Designing a nanobody against nitrogen regulatory protein P-II

How does a binder cover a surface where greasy side chains lie among charges and exposed backbone? It has to bury the nonpolar parts while leaving each polar group either water or a partner. That is the problem on this face of nitrogen regulatory protein P-II, from Alphaproteobacteria.

The target sequence: MTDTGYRKIEILLDAPLVPRLVDIARQAGITGYTIFPTLGGAGQGGLWSEDLVAGADTKVLFWTVVSLDKAAALQDAVEPLLTAYGMVWVATAADVLRPGRF

The starting nanobody, 126 residues long: QVQLVESGGGLVQAGGSLRLSCAASGRLDSIYAMGWFRQAQGKEREFVATIGWSSGRTYYTNSVKGRFTISRDDATNTVYLQMNSLKPEDTAIYYCAALDLSLSGENSGKYGFDYWGQGTQVTVSS

Computed backbone of the complex, before any changes:
Amino acid sequence: MTDTGYRKIEILLDAPLVPRLVDIARQAGITGYTIFPTLGGAGQGGLWSEDLVAGADTKVLFWTVVSLDKAAALQDAVEPLLTAYGMVWVATAADVLRPGRF
Amino acid sequence: QVQLVESGGGLVQAGGSLRLSCAASGRLDSIYAMGWFRQAQGKEREFVATIGWSSGRTYYTNSVKGRFTISRDDATNTVYLQMNSLKPEDTAIYYCAALDLSLSGENSGKYGFDYWGQGTQVTVSS
């Protein structure tokens, strides 16, 4: 399987943790990302929804496409948080049409 | 700005129980979560359990699920780790930790927490 040199990284996390994840991403050299809201879902920890009330955090998706070295740096920085805060990390190989932009 | 003081460690025989306490004081208004880590001699510090400060949501490392329970007493700002069915492999220094949303992630170190207690020793004899 051919490695294109880029990864699409998606991280599902509690919305209040976004500023911290953004700081970590910036330190990994990642300046372009998108935050998607979510309507709700289900996981090993149960259901979550934007309609859940006080004390429950909504989840958002952090999305970026980056070079392999930036992906590795981000993975190393985020890995300790995954279990402690129930974040979900997915990385997939990506073919990009304009590689100099990443 | 936040001080964490652990207590409750000690020596116990395998199969026994201990309850660790972590009393938090100082400016707690931006604390998002508190948790426990442990470090056995010659090993790296490892995650044990967390509890969300407002949500109450808990997470555990796999090796302690079903045996350890993390909980919080809002009245005293104290987090507990109830450790049941202890095994010699649970022997370690146990550290309380807290994440403060007012601080940037760049200063959190590799474990993602901002404040740490001094640790309390747990020794489980066979």
């Amino acid at each position: 399987m051919t490695d294109t040199g880029y990864r699409k990284i998606e991280i599902l996390l509690d919305a209040p943790l976004v500023p911290r994840l953004v700081d970590i991403a910036r330190q990994a050299g990642i300046t372009g990302y998108t935050i998607f809201p979510t309507l709700g879902g289900a996981g090993q920890g149960g259901l979550w929804s934007e309609d859940l009330v006080a004390g429950a955090d909504t989840k958002v998706l952090f999305w970026t496409v980056v070079s392999l070295d930036k992906a590795a740096a981000l993975q190393d920085a985020v890995e300790p948080l995954l279990t402690a805060y129930g974040m979900v990390w997915v990385a997939t190989a990506a073919d990009v049409l304009r590689p100099g932009r990443f | 700005q936040v001080q964490l003081v652990e207590s409750g460690g000690g020596l116990v025989q395998a199969g026994g129980s201990l309850r660790l306490s972590c009393a938090a004081s100082g400016r707690l208004d931006s604390i998002y979560a508190m948790g426990w880590f442990r470090q056995a001699q010659g090993k790296e510090r490892e995650f044990v359990a967390t509890i969300g400060w407002s949500s109450g949501r808990t997470y555990y490392t796999n090796s302690v699920k079903g045996r350890f329970t993390i909980s919080r007493d809002d009245a005293t700002n104290t987090v507990y780790l109830q450790m049941n069915s202890l095994k010699p492999e649970d022997t370690a220094i146990y550290y309380c930790a807290a994440l403060d949303l007012s601080l940037s992630g760049e200063n959190s170190g590799k474990y993602g927490f901002d404040y740490w207690g001094q640790g309390t020793q747990v020794t489980v004899s066979s």

Residues are numbered sequentially along each chain, not by an antibody scheme. All structures and binding outcomes here are computational estimates, and none has been measured. Each step makes one or more swaps in the parent, the best design so far.

1. What happens if Y111F removes a hydroxyl from the binder's CDR3 loop? The modelled interaction gets stronger, and this design becomes the parent. Tyrosine only grazes target P80 and L81, and phenylalanine only L81, so local contact explains little. The gain may come from new packing elsewhere: binder Y32, Y59 and L99 now meet target D14, T83 and L17, respectively.

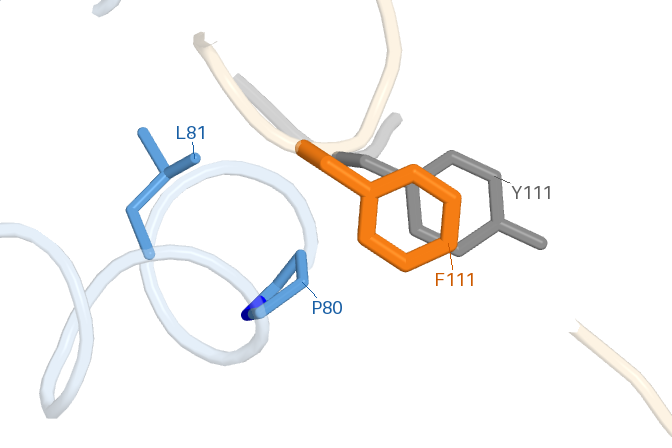
Y111F beside target P80 and L81, with the old side chain gray, the new one orange and target residues blue. Here and below, any dashes link polar atoms that lie close in one sampled model; the description keeps to bonds found in a majority of the models.

2. What about Y59F, G105F and E106S together? They weaken the modelled interaction, so the parent stays. In CDR3, F105 rests against target R20 and I24, and S106 removes a negative charge near target D23. But CDR2 position 59 loses its hydrogen bond to target K59, and binder S108 loses one to target R20. Those losses plausibly outweigh the gains, though no single swap can be blamed.

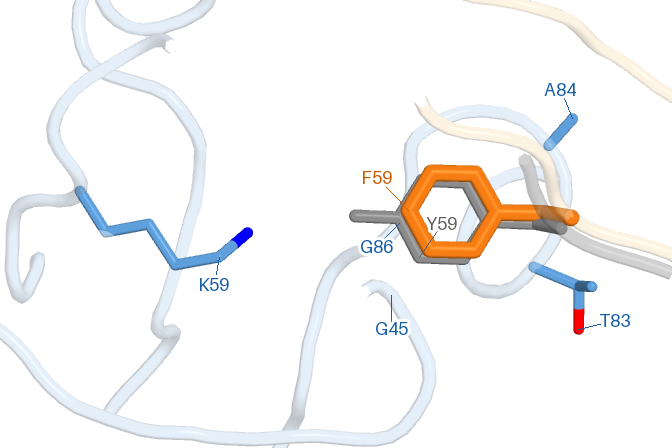
Y59F with target G45, K59, T83, A84 and G86.

3. How do A33M, G52I and K110R, one in each CDR, fare? The modelled interaction strengthens, and all three carry forward. M33 reaches target Y85 where alanine had no steady contact, I52 brushes target D14, and R110 lies against target P80 as lysine did. Binder E106 gains a salt bridge to target R26, while binder R57 loses one to D14. Better filling of space may help, but the credit belongs to the group.

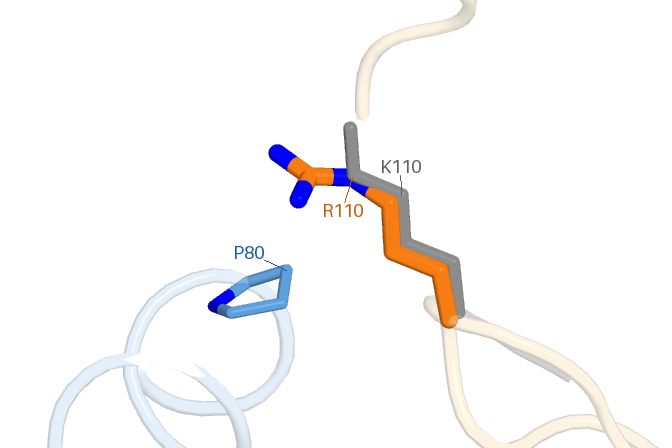
K110R next to target P80.

4. What does G105Y do to CDR3? The modelled interaction is about the same, and the parent is kept. Glycine skims target R20 and D23, whereas tyrosine leans on target R20 and I24. Meanwhile binder E106 loses its salt bridge to target R26, so gains and losses may cancel.

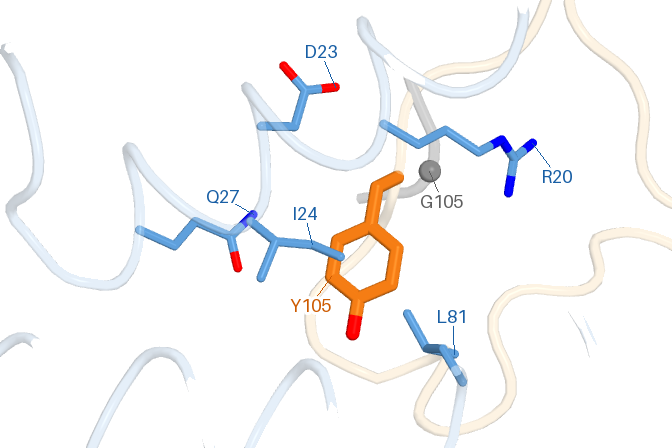
G105Y among target R20, D23, I24, Q27 and L81.

5. What if L101K puts a charge into CDR3? The modelled interaction gets weaker, and leucine stays. Both side chains contact target P16. Farther away, despite new contacts for binder F111, binder Y59 and K65 lose hydrogen bonds to target K59 and Q44. The cost may therefore lie in how the whole nanobody sits.

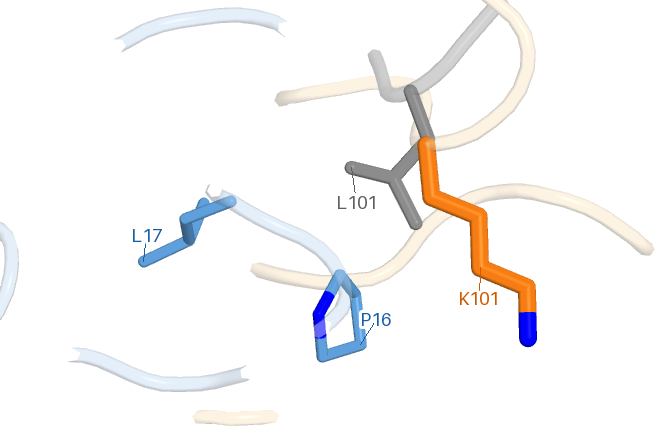
L101K beside target P16 and L17.

6. And a ring at the same position, L101Y? This also weakens the modelled interaction and is dropped. Tyrosine hardly reaches target P16, and binder F113 loses its packing against target A84. In this parent, leucine's moderate size and nonpolar surface seem to suit the proline better than either replacement.

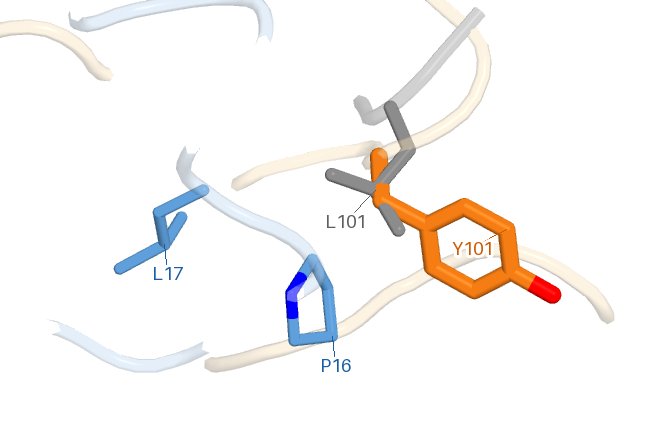
L101Y beside target P16 and L17.

7. What follows when Y32V shrinks a CDR1 side chain? The modelled interaction gets stronger, giving a new parent. Tyrosine hydrogen-bonds to target D14 and lies across D14, P16 and L17, while valine only brushes the latter two. However, binder M33 now packs against L17, and binder I52 against D14 and L17. Removing the ring apparently lets these neighbours settle in, which can be worth more than a hydrogen bond.

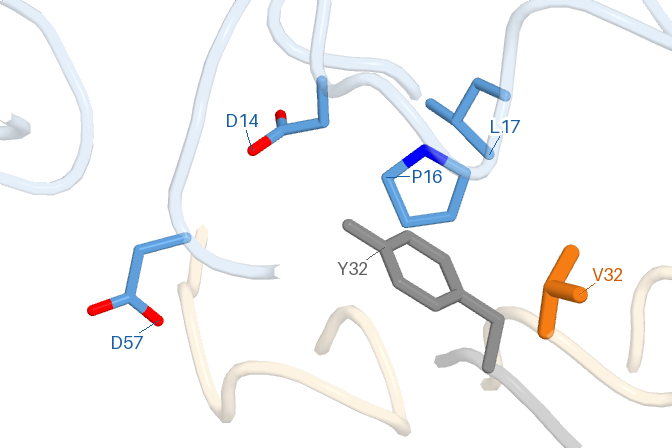
Y32V with target D14, P16, L17 and D57.

8. How does S30D, also in CDR1, compare? The modelled interaction holds level, so serine remains. Neither residue makes steady contact with the target, and the new charge probably just faces water.

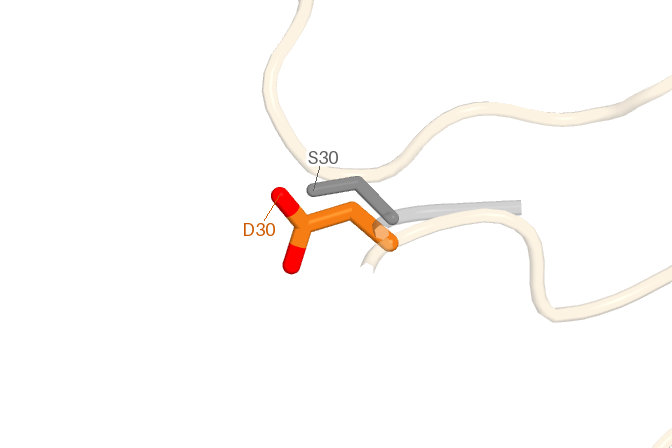
S30D, with no target residue near enough to draw.

9. What comes of T50F in CDR2? The modelled interaction becomes far weaker, and the parent stands. Threonine fits against target A84 and hydrogen-bonds to its backbone. Phenylalanine lacks the hydroxyl and is probably too bulky, but this complex cannot be predicted reliably, so its contacts are unknown.

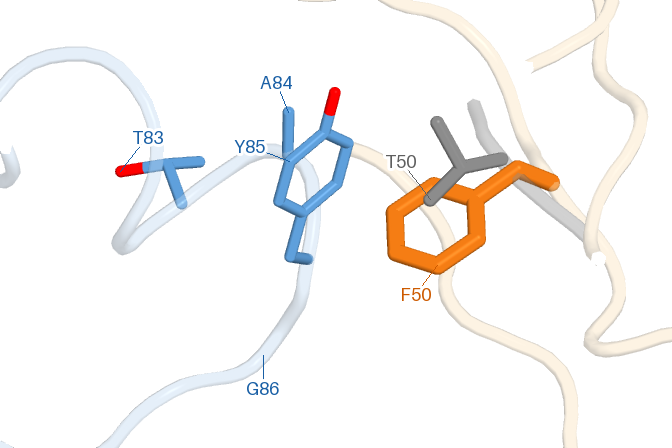
T50F with target T83, A84, Y85 and G86.

10. Does lengthening a polar CDR3 residue with S108Q matter? The modelled interaction is essentially unchanged, and the swap is set aside. Serine hydrogen-bonds to target R20, while glutamine merely grazes target R20, D23 and I24. That bond alone seems dispensable here.

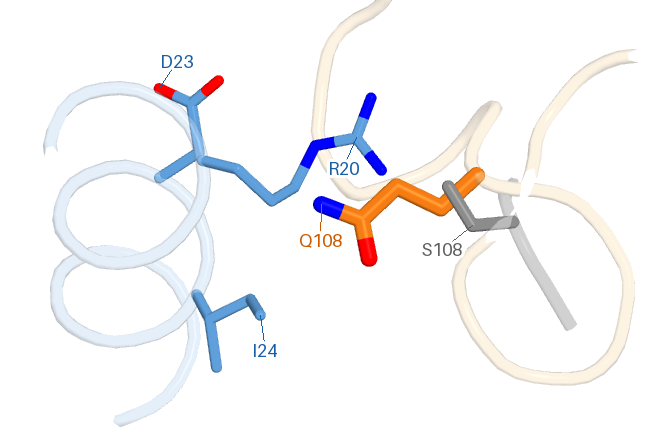
S108Q near target R20, D23 and I24.

11. What if Y59S keeps a hydroxyl but removes the ring? A weaker modelled interaction results, so tyrosine stays. In the parent it hydrogen-bonds to target D14 and K59 and packs against target D14, Q44, G45, Y85 and G86. Serine only skims target T83 and G86. The ring likely supplies both a broad surface and the reach that the hydroxyl needs.

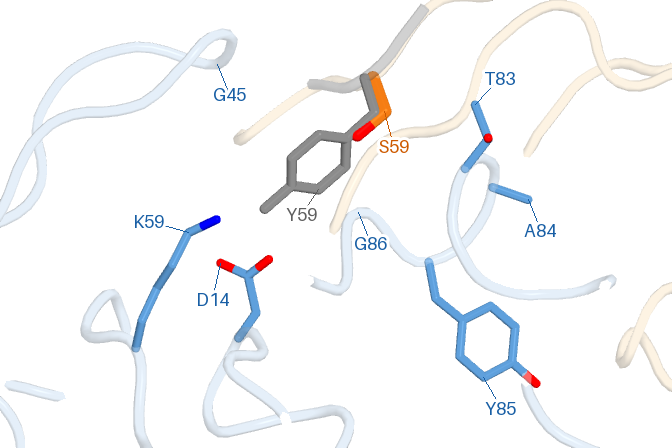
Y59S with target residues including D14, G45, K59 and G86.

12. What does the bulk of L103W do in CDR3? It leaves the modelled interaction about where it was, and the parent is retained. Leucine and tryptophan both make only glancing contact with target R20, so the extra surface appears to go unused.

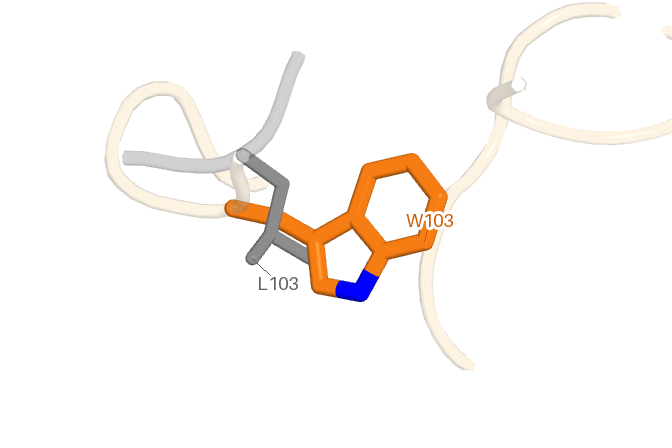
L103W, with no target residue close enough to show.

13. How does Y59S behave alongside S104L and E106L? The modelled interaction gets much weaker, and none is kept. Position 59 again loses its network. L104 trades serine's hydrogen bond to target D23 for packing against target P19 and R20, and L106 gives up glutamate's contact with target Q27. Since Y59S alone costs less, the CDR3 pair probably adds to the damage.

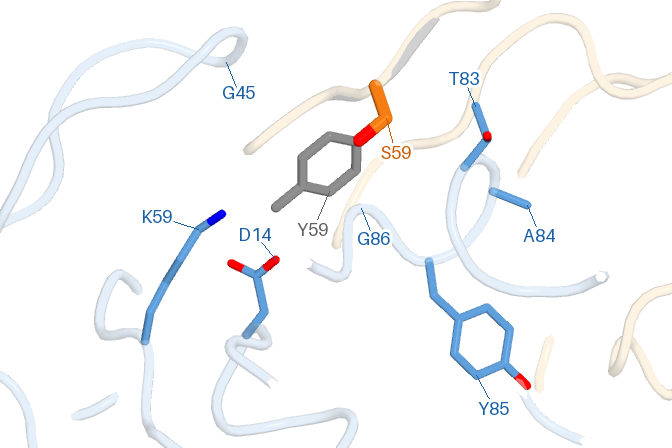
Y59S with target residues including D14, K59, T83 and Y85.

14. What if V32Y and F111Y restore two starting residues, together with E106A? The modelled interaction weakens, and the parent is unchanged. A106 still contacts target Q27, and position 111 remains marginal. Y32 regains its hydrogen bond to target D14, but binder M33 loses target L17, and binder I52 loses D14 and L17. This fits the competition for space suggested by step 7, without isolating it.

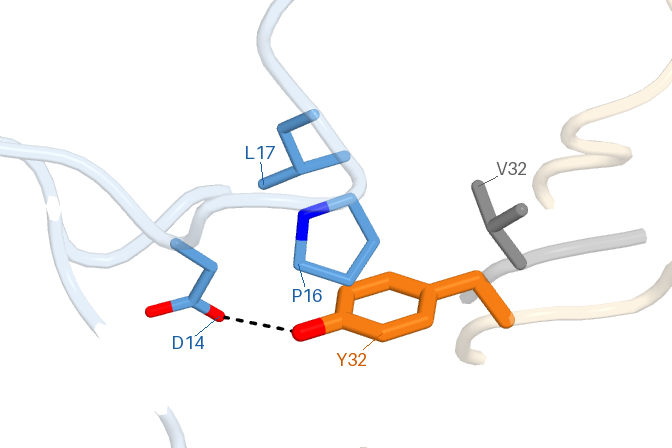
V32Y beside target D14, P16 and L17.

15. How does CDR2 respond to T50P, I52F and Y59F? The modelled interaction is far weaker, so all three are discarded. No dependable arrangement of the complex emerges. Chemically, P50 and F59 lack the hydroxyls that bond to target A84, D14 and K59, and F52 may crowd the spot where isoleucine meets target D14 and L17. Their effects cannot be separated.

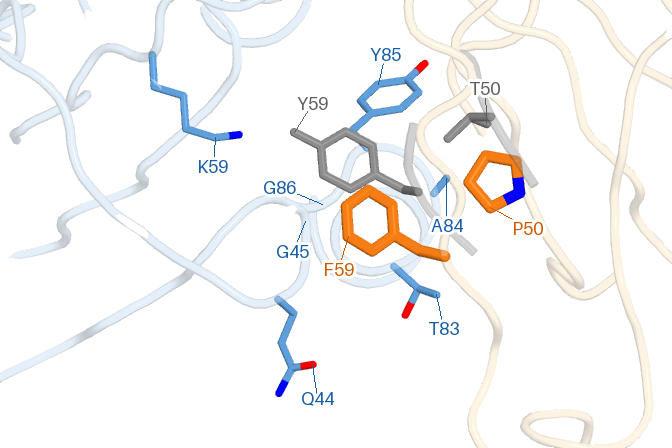
Y59F and T50P with target residues including G45, K59, A84 and Y85.

16. What do R57S, S104W and G112S do together? They greatly weaken the modelled interaction, and the parent stays. Binder R57, in CDR2, forms a salt bridge with target D14 and bonds to the backbone of target L47 and D57. In CDR3, S104 bonds to target D23, and the G112 backbone to target R20 and Y85. The variant's placement is too uncertain to read, and disturbing any of these could be responsible.

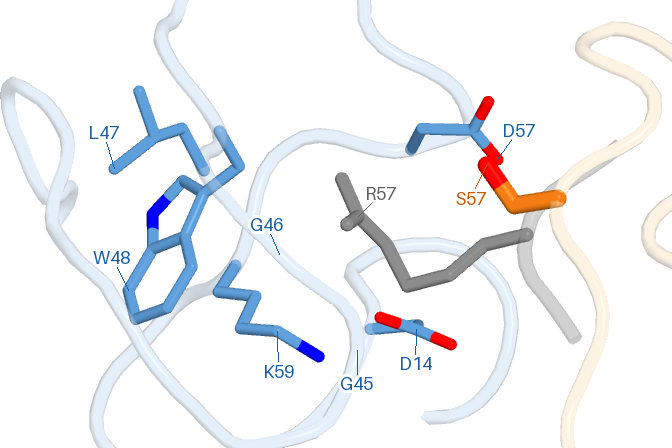
R57S with target residues including D14, L47, D57 and K59.

The best design overall comes from step 7. It carries Y32V, A33M, G52I, K110R and Y111F, its interface is confidently predicted, and its modelled interaction is far stronger than the starting one.

Its sequence: QVQLVESGGGLVQAGGSLRLSCAASGRLDSIVMMGWFRQAQGKEREFVATIIWSSGRTYYTNSVKGRFTISRDDATNTVYLQMNSLKPEDTAIYYCAALDLSLSGENSGRFGFDYWGQGTQVTVSS

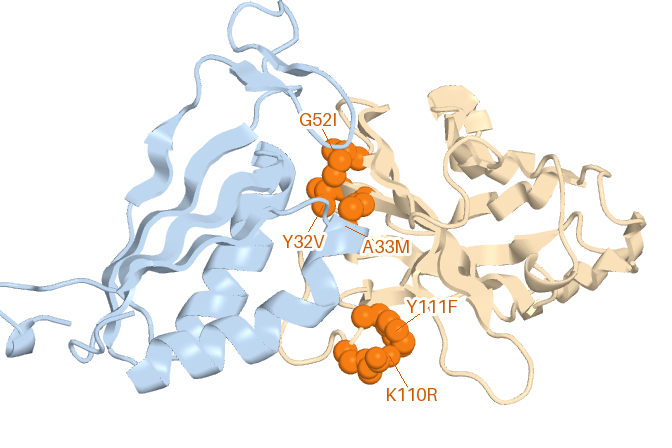
The final complex, with the target pale blue, the binder pale orange and side chains that differ from the start as orange spheres.

So what does this target want? In CDR2, the predictions favor a small hydroxyl-bearing T50 against target A84 and a tyrosine at 59 reaching target D14 and K59. They also suggest keeping binder R57 beside D14, though it is changed only in company. Around target L17 and Y85 they favor nonpolar packing from binder M33 and I52, with a small V32 leaving room.

In CDR3, the favored design has phenylalanine at 111 and surrounds target R20 with L99, L101, a salt bridge from D114 and backbone hydrogen bonds, while binder S104 bonds to target D23. Extra bulk at binder 103 or 105, or a negative charge at 30, brings no predicted gain. The predictions argue against a large ring at binder 50, a short side chain at 59, and lysine or tyrosine at 101.